# Fitting a nanobody to a greasy patch ringed with charge

How do you cover exposed hydrocarbon without smothering the charges beside it? That is the problem posed by a mostly helical site on a cytosine methyltransferase from Maribacter sp. 4G9. Phenylalanines and prolines offer nonpolar surface, while nearby lysines and a glutamate need water or a polar partner.

The target sequence, which may be one domain of the protein: MANKHHNRKEFLDRRKELRKNLTPAEAFLWKHLKAKQLESRKFHKQHSIDWYIVDFYCPSEKLIIELDGQVHMNPTAQEYDEKRTEHIENLGLKVIRFENKMVFENLPSILEEIKKNFTSSSL

The starting binder, a 116-residue nanobody: EVKLVESGGGLVQPGGSLRLSCAASGSLSSLVLVGWYRQTPGKQRDLVADIPSGGITNYGDSVKGRFTISRDNTKNTVYLQMNSLKPEDTAVYYCYGVDSSMVEYWGQGTQVTVSS

The two are predicted to dock like this:
Amino acid sequence: MANKHHNRKEFLDRRKELRKNLTPAEAFLWKHLKAKQLESRKFHKQHSIDWYIVDFYCPSEKLIIELDGQVHMNPTAQEYDEKRTEHIENLGLKVIRFENKMVFENLPSILEEIKKNFTSSSL
Amino acid sequence: EVKLVESGGGLVQPGGSLRLSCAASGSLSSLVLVGWYRQTPGKQRDLVADIPSGGITNYGDSVKGRFTISRDNTKNTVYLQMNSLKPEDTAVYYCYGVDSSMVEYWGQGTQVTVSS
Repeated sequence: MANKHHNRKEFLDRRKELRKNLTPAEAFLWKHLKAKQLESRKFHKQHSIDWYIVDFYCPSEKLIIELDGQVHMNPTAQEYDEKRTEHIENLGLKVIRFENKMVFENLPSILEEIKKNFTSSSL
Repeated sequence: EVKLVESGGGLVQPGGSLRLSCAASGSLSSLVLVGWYRQTPGKQRDLVADIPSGGITNYGDSVKGRFTISRDNTKNTVYLQMNSLKPEDTAVYYCYGVDSSMVEYWGQGTQVTVSS
């Protein structure tokens, strides 16, 4: 415990943190989420939850959106993703995930799936 | 793996038109997104227009209705037709692409100057 370098979840999150800009897929999706343009919901990009950074977060819906960039290399990376998701869900937040390429190939389907996860019926 | 080279820039009077071309040295069809950005000195690059592989074009607010992006995969070329040009359109224009692995490709840029 004196050294946290064996904690791969910190390494994955720090890599995203060290990249100051959105990835291409994140930037493309953000153009359609910003300014409350999706059913008047406010989204935050690159939002911090404890020691994790999530791609997009809608507070009113307790909804997190993650774009799958790259990192299913071995069981240890998969274990980190599972622990990250479990931690976030234990806080009462829901996580949905999309492949990066689907953002470009079928944006309407992505937006419809996001809206399906809106549980607030109005306003 | 993909190289993008812009052409068609130059000096034009207000109200004029230009067509920019971006030649890809690889298969343009391998890119999930292609488009154009522009930059004036001291400012960030701004989106002008893009076309994702799903085909729904996007335009920057200041160019909607005046600019048209298109792609021709058989010629490996992306075009930007710029009409009704204004002095505020003066910038370096960059061709931009993204492949399925999220690797970004940028051209070297071409200068467009709109001046009387």

All structures and binding outcomes here are computer predictions, with nothing measured at the bench. Numbering runs sequentially along each chain and follows no antibody scheme. Each design is made from, and compared with, the best one so far, called the template.

## Design 1: P52L/G54P

In the binder's CDR2, P52 rests against the target's F28 and F104, while G54 makes a backbone-to-backbone hydrogen bond with F104. Toward this target, P52L/G54P is predicted to be strongly unfavorable.

No reliable pose emerges. Proline has no backbone NH and restricts the loop's shape, and leucine needs more room than the residue it replaces. Either could be responsible.

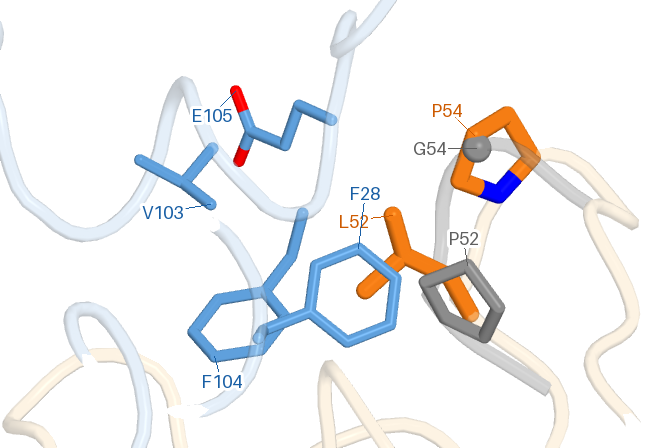
P52L/G54P laid onto the template's pose near target F28, F104 and E105, with old side chains gray, new ones orange and target residues blue. In every panel, a dashed line is a polar contact in that particular model; a bond that most other predictions lack is treated as absent in the text.

## Design 2: M102L

The binder's M102, in CDR3, reaches four target residues: P24, A25, N100 and F104. The computed effect of M102L is reduced engagement relative to the template.

Leucine keeps A25 and N100 but loses P24 and F104, and the binder's N58 gains a hydrogen bond to the target's H32. In this setting, the shorter, branched side chain seems unable to span the surface that flexible methionine covers.

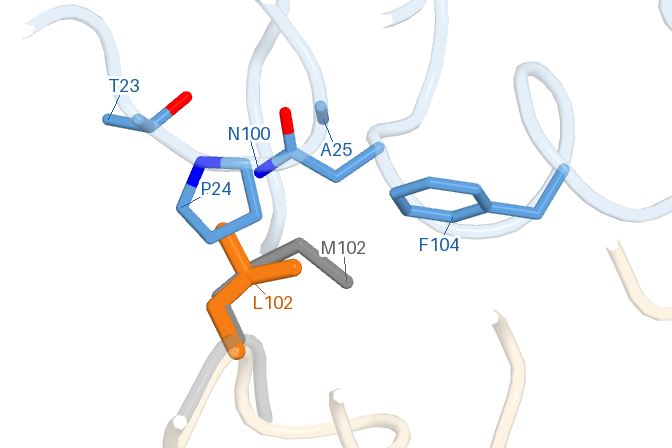
M102L beside target P24, A25, N100 and F104.

## Design 3: I56V

I56, in the binder's CDR2, leans on the target's P108. The predicted consequence of I56V is preserved binding.

Valine touches the target's L107 instead. Trading one nonpolar neighbor for another apparently costs little, and without a gain the template keeps its isoleucine.

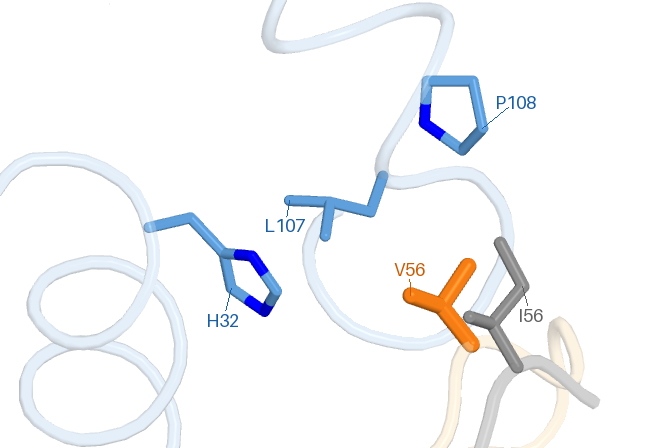
I56V with target H32, L107 and P108.

## Design 4: S53E/Y96D

The binder's S53, in CDR2, only grazes the target's F104 and E105, and Y96, in CDR3, just brushes the target's P24. Against the template, S53E/Y96D loses heavily on predicted affinity.

The complex has no dependable pose. Glutamate at 53 might be repelled by the target's E105, and aspartate at 96 might be poorly accommodated near nonpolar surface, but their effects cannot be separated.

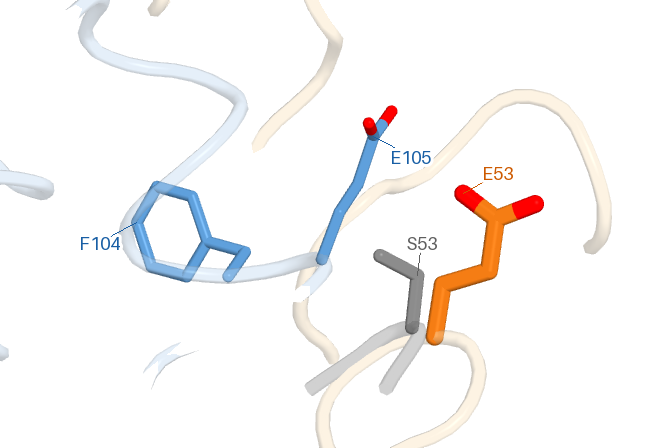
S53E laid onto the template's pose near target F104 and E105.

## Design 5: V98L

V98, in the binder's CDR3, sits against the target's P24. The computed verdict on V98L is an impaired binder.

Leucine holds on to P24 and also reaches the target's F104, but the binder's M102 loses contact with the target's A25. The extra bulk may displace its neighbor in the loop, so a new contact need not be a net gain.

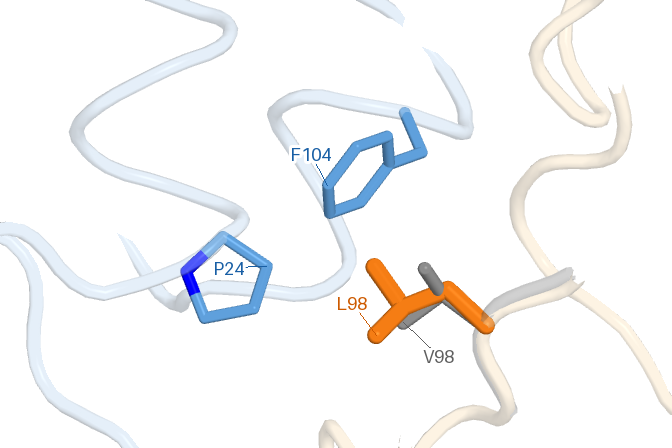
V98L near target P24 and F104, with the old binder laid onto the new pose.

## Design 6: D50Y/Y96L

D50, in the binder's CDR2, forms a salt bridge with the target's K31, while the binder's Y96 makes only glancing contact with the target's P24. Together, D50Y and Y96L are modelled as highly unfavorable.

The pair yields no trustworthy pose. Tyrosine cannot supply the negative charge that complements K31, which makes it the natural suspect, although Y96L may contribute too.

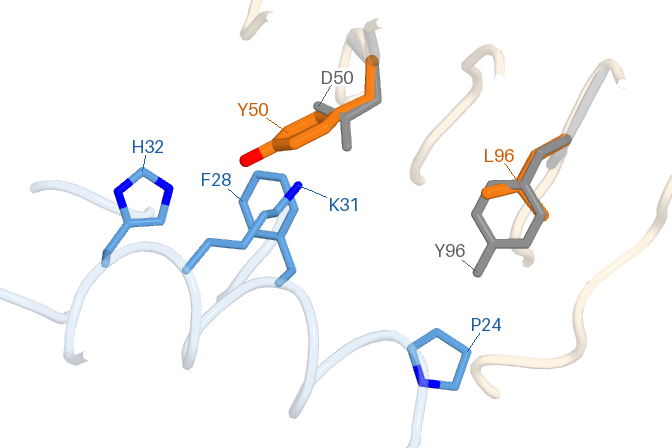
D50Y/Y96L laid onto the template's pose near target P24, F28, K31 and H32.

## Design 7: V32F

The binder's V32, in CDR1, lies against the target's F104. With V32F, predicted engagement falls below the template's.

The ring touches both K101 and F104 on the target, and the binder's N58 picks up a hydrogen bond to the target's H32. These added contacts do not explain the loss.

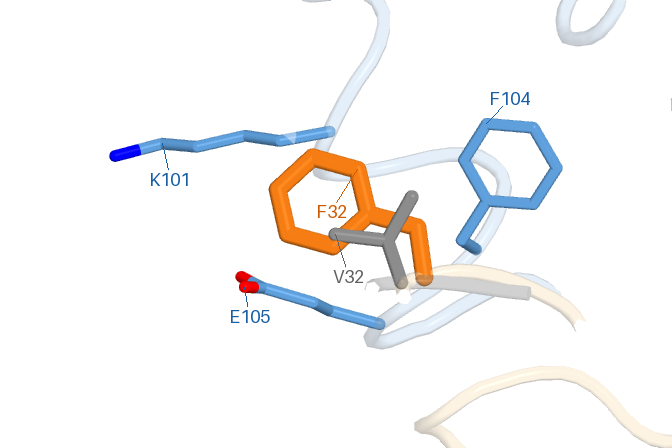
V32F beside target K101, F104 and E105.

## Design 8: V98T

V98T gives the binder a side chain of nearly the same shape where valine meets the target's P24. The expected consequence is weakened binding.

Threonine still touches P24, but it swaps a methyl for a hydroxyl, and a proline ring offers no hydrogen-bond partner. Taken with V98L, this suggests that the position is sensitive to both size and polarity.

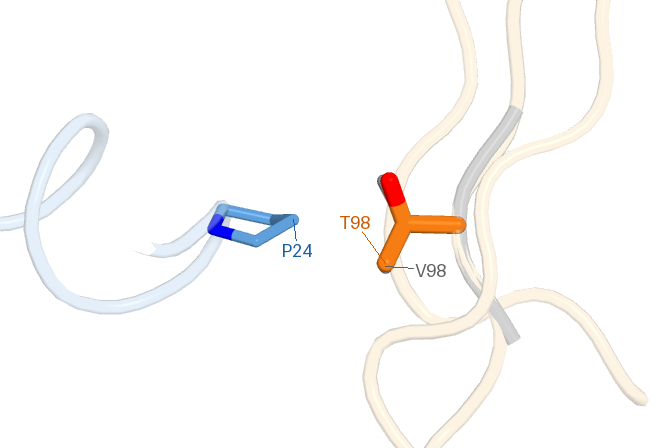
V98T against target P24.

## Design 9: P52M/M102L

The binder's P52 contacts the target's F28 and F104, and its M102 contacts the target's P24, A25, N100 and F104. On computed affinity, P52M/M102L loses to the template by a wide margin.

No convincing pose is found. M102L alone causes a milder setback on this template, so P52M probably adds to the damage, perhaps by crowding the two phenylalanines.

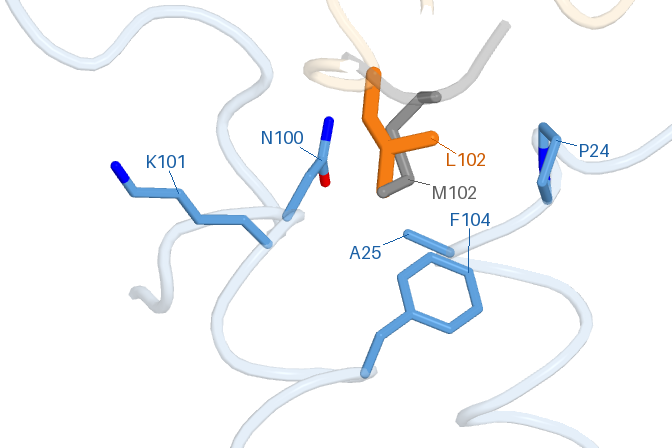
M102L with target P24, A25, N100, K101 and F104.

## Design 10: Y96R

Y96R puts a positive charge on the binder where tyrosine skims the target's P24. The predicted verdict is an equivalent binder, and the template stays.

Arginine makes the same marginal contact, so the aromatic ring appears dispensable. That casts more suspicion on the partner substitutions in designs 4 and 6, though it does not clear aspartate or leucine at 96.

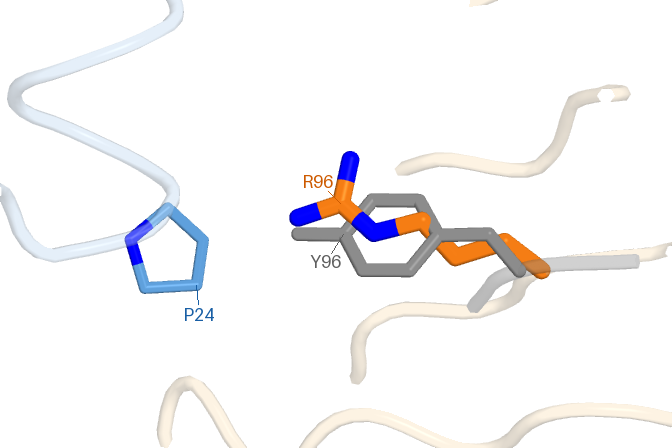
Y96R near target P24.

## Design 11: D50F

D50F places an aromatic ring at the binder position that pairs with the target's K31. For binding to this target, the change is computed to be very unfavorable.

There is no credible pose, and this time a single substitution is responsible. Phenylalanine and tyrosine both remove the salt bridge and add bulk, and either effect could account for the results at this position.

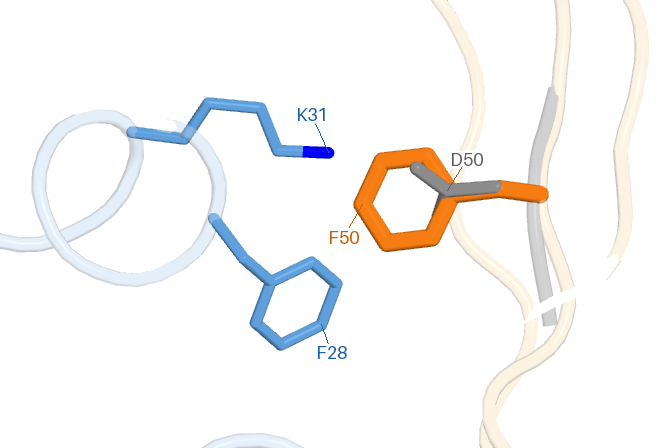
D50F laid onto the template's pose near target F28 and K31.

## Design 12: G54V

The binder's G54 has no side chain and hydrogen-bonds to the backbone of the target's F104. G54V sharply reduces modelled engagement.

The hydrogen bond survives, valine touches the target's E105, and the binder's D50 gains contact with the target's F28. The contacts alone do not account for the drop. Glycine may allow a backbone shape or close approach that becomes costly with a side chain.

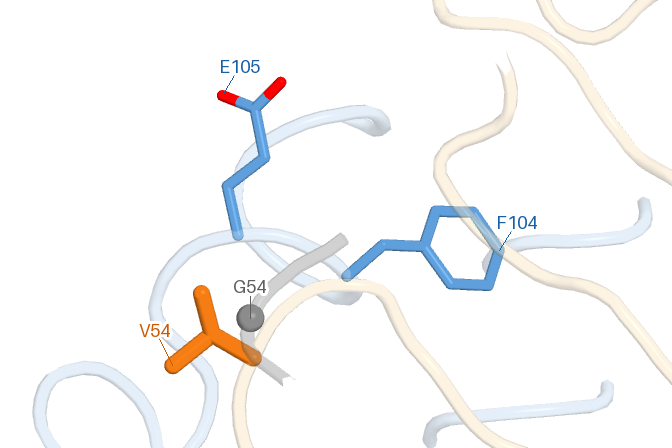
G54V beside target F104 and E105.

## Design 13: V32Y/P52A

The binder's V32 and P52 both touch the target's F104, and P52 also meets F28. The predicted consequence of V32Y/P52A is strengthened binding, and this design becomes the template.

Tyrosine contacts the target's K101 and F104, while alanine retains both phenylalanines. Elsewhere, the binder's I56 gains the target's F28 and L107, and the binder's N58 settles against the target's K31.

A smaller residue at 52 may let CDR2 sit closer, and tyrosine's hydroxyl may suit the charged rim better than the bare ring of V32F. Neither substitution is tested alone, so the credit belongs to the pair.

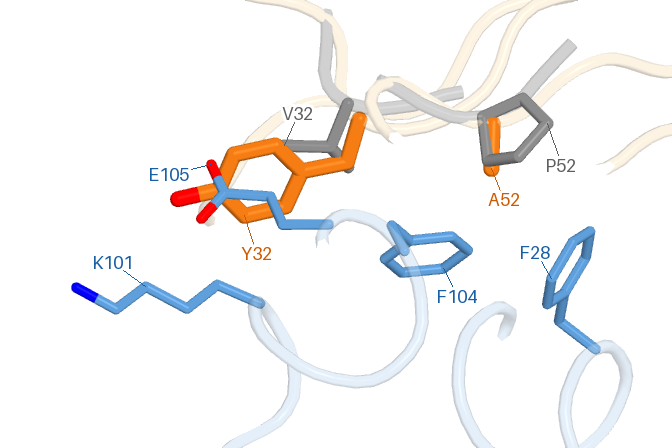
V32Y/P52A with target F28, K101, F104 and E105.

## Design 14: M102L

In the new template, the binder's M102 touches just P24 and F104 on the target. Here M102L wins on predicted affinity and is carried forward.

Leucine keeps both contacts and adds the target's N100, whereas in design 2 it lost P24 and F104. The changes at 32 and 52 have probably shifted how the binder sits, bringing this surface within leucine's reach. A substitution's value can depend on the sequence around it.

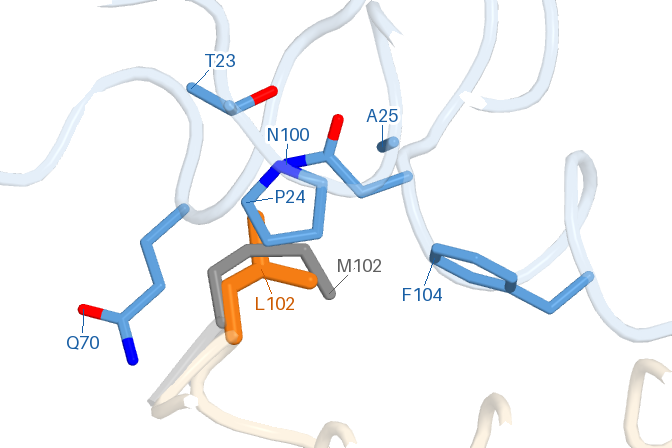
M102L beside target P24, A25, N100 and F104.

## Design 15: L33G

L33, in the binder's CDR1, nestles against the target's F28 and F104. The modelled verdict on L33G is a severely impaired binder.

No well-defined pose remains. Removing the side chain likely leaves a gap beside the two aromatic rings, and glycine may also loosen the binder's backbone.

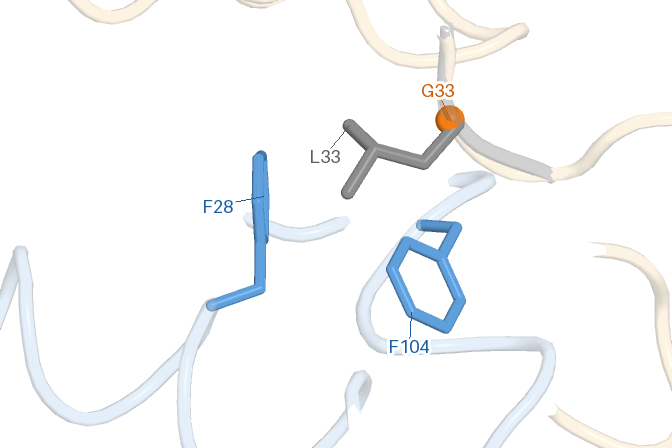
L33G laid onto the template's pose near target F28 and F104.

## Design 16: G54K

G54K brings a long, positive side chain to the binder position that hydrogen-bonds with the backbone of the target's F104. The prediction is strongly unfavorable.

Lysine touches the target's E105 without forming a salt bridge, and the backbone hydrogen bond disappears. The binder's I56 also loses the target's P108, and its L102 loses F104. As with valine, a side chain here seems to disturb a fit that glycine permits.

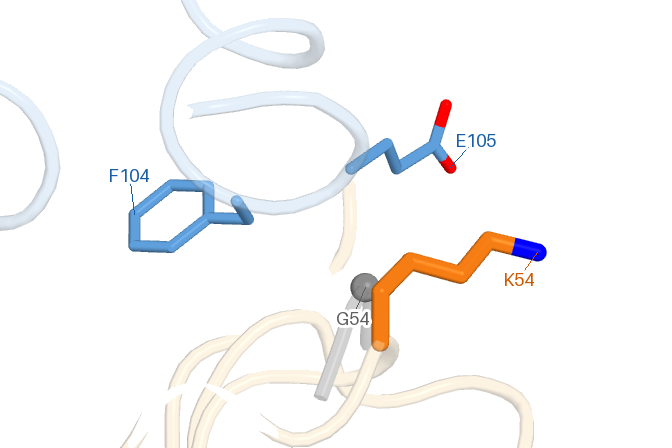
G54K beside target F104 and E105.

## What this target wants

The best design is design 14, which carries V32Y/P52A/M102L. Its predicted binding is far better than the starting nanobody's, although confidence in the modelled interface is only moderate.

Its sequence: EVKLVESGGGLVQPGGSLRLSCAASGSLSSLYLVGWYRQTPGKQRDLVADIASGGITNYGDSVKGRFTISRDNTKNTVYLQMNSLKPEDTAVYYCYGVDSSLVEYWGQGTQVTVSS

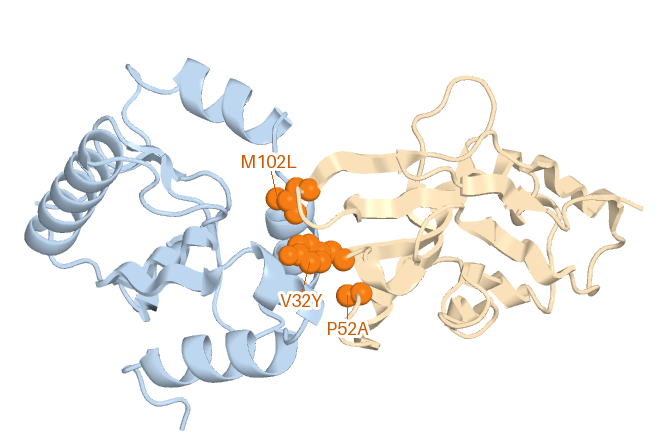
The final complex, with the target pale blue, the binder pale orange and the side chains that differ from the start as orange spheres.

The predictions favor a close, mostly nonpolar fit around the target's F28 and F104. On the binder, that means leucine at 33 and a small alanine at 52, paired with tyrosine at 32 reaching toward the target's K101. Isoleucine at 56 extends the cover to the target's L107 and P108, and valine does about as well in the starting sequence.

Near the target's P24, the predictions favor valine at binder position 98 and a hydrophobic side chain at 102: methionine in the starting sequence, leucine once Y32 and A52 are present. Binder position 96 is peripheral and accepts arginine.

The favored polar anchors on the binder are D50, for its salt bridge to the target's K31, and G54, for its backbone bond to the target's F104. The binder's N58 also hydrogen-bonds to the target's H32, though that bond appears in losing designs too.

On the binder, the predictions argue against aromatics at 50, replacing glycine at 54, stripping the side chain from 33, and extra bulk or polarity at 98. Larger residues at 52 and an acid at 53 also look risky, though they are tried only in combinations.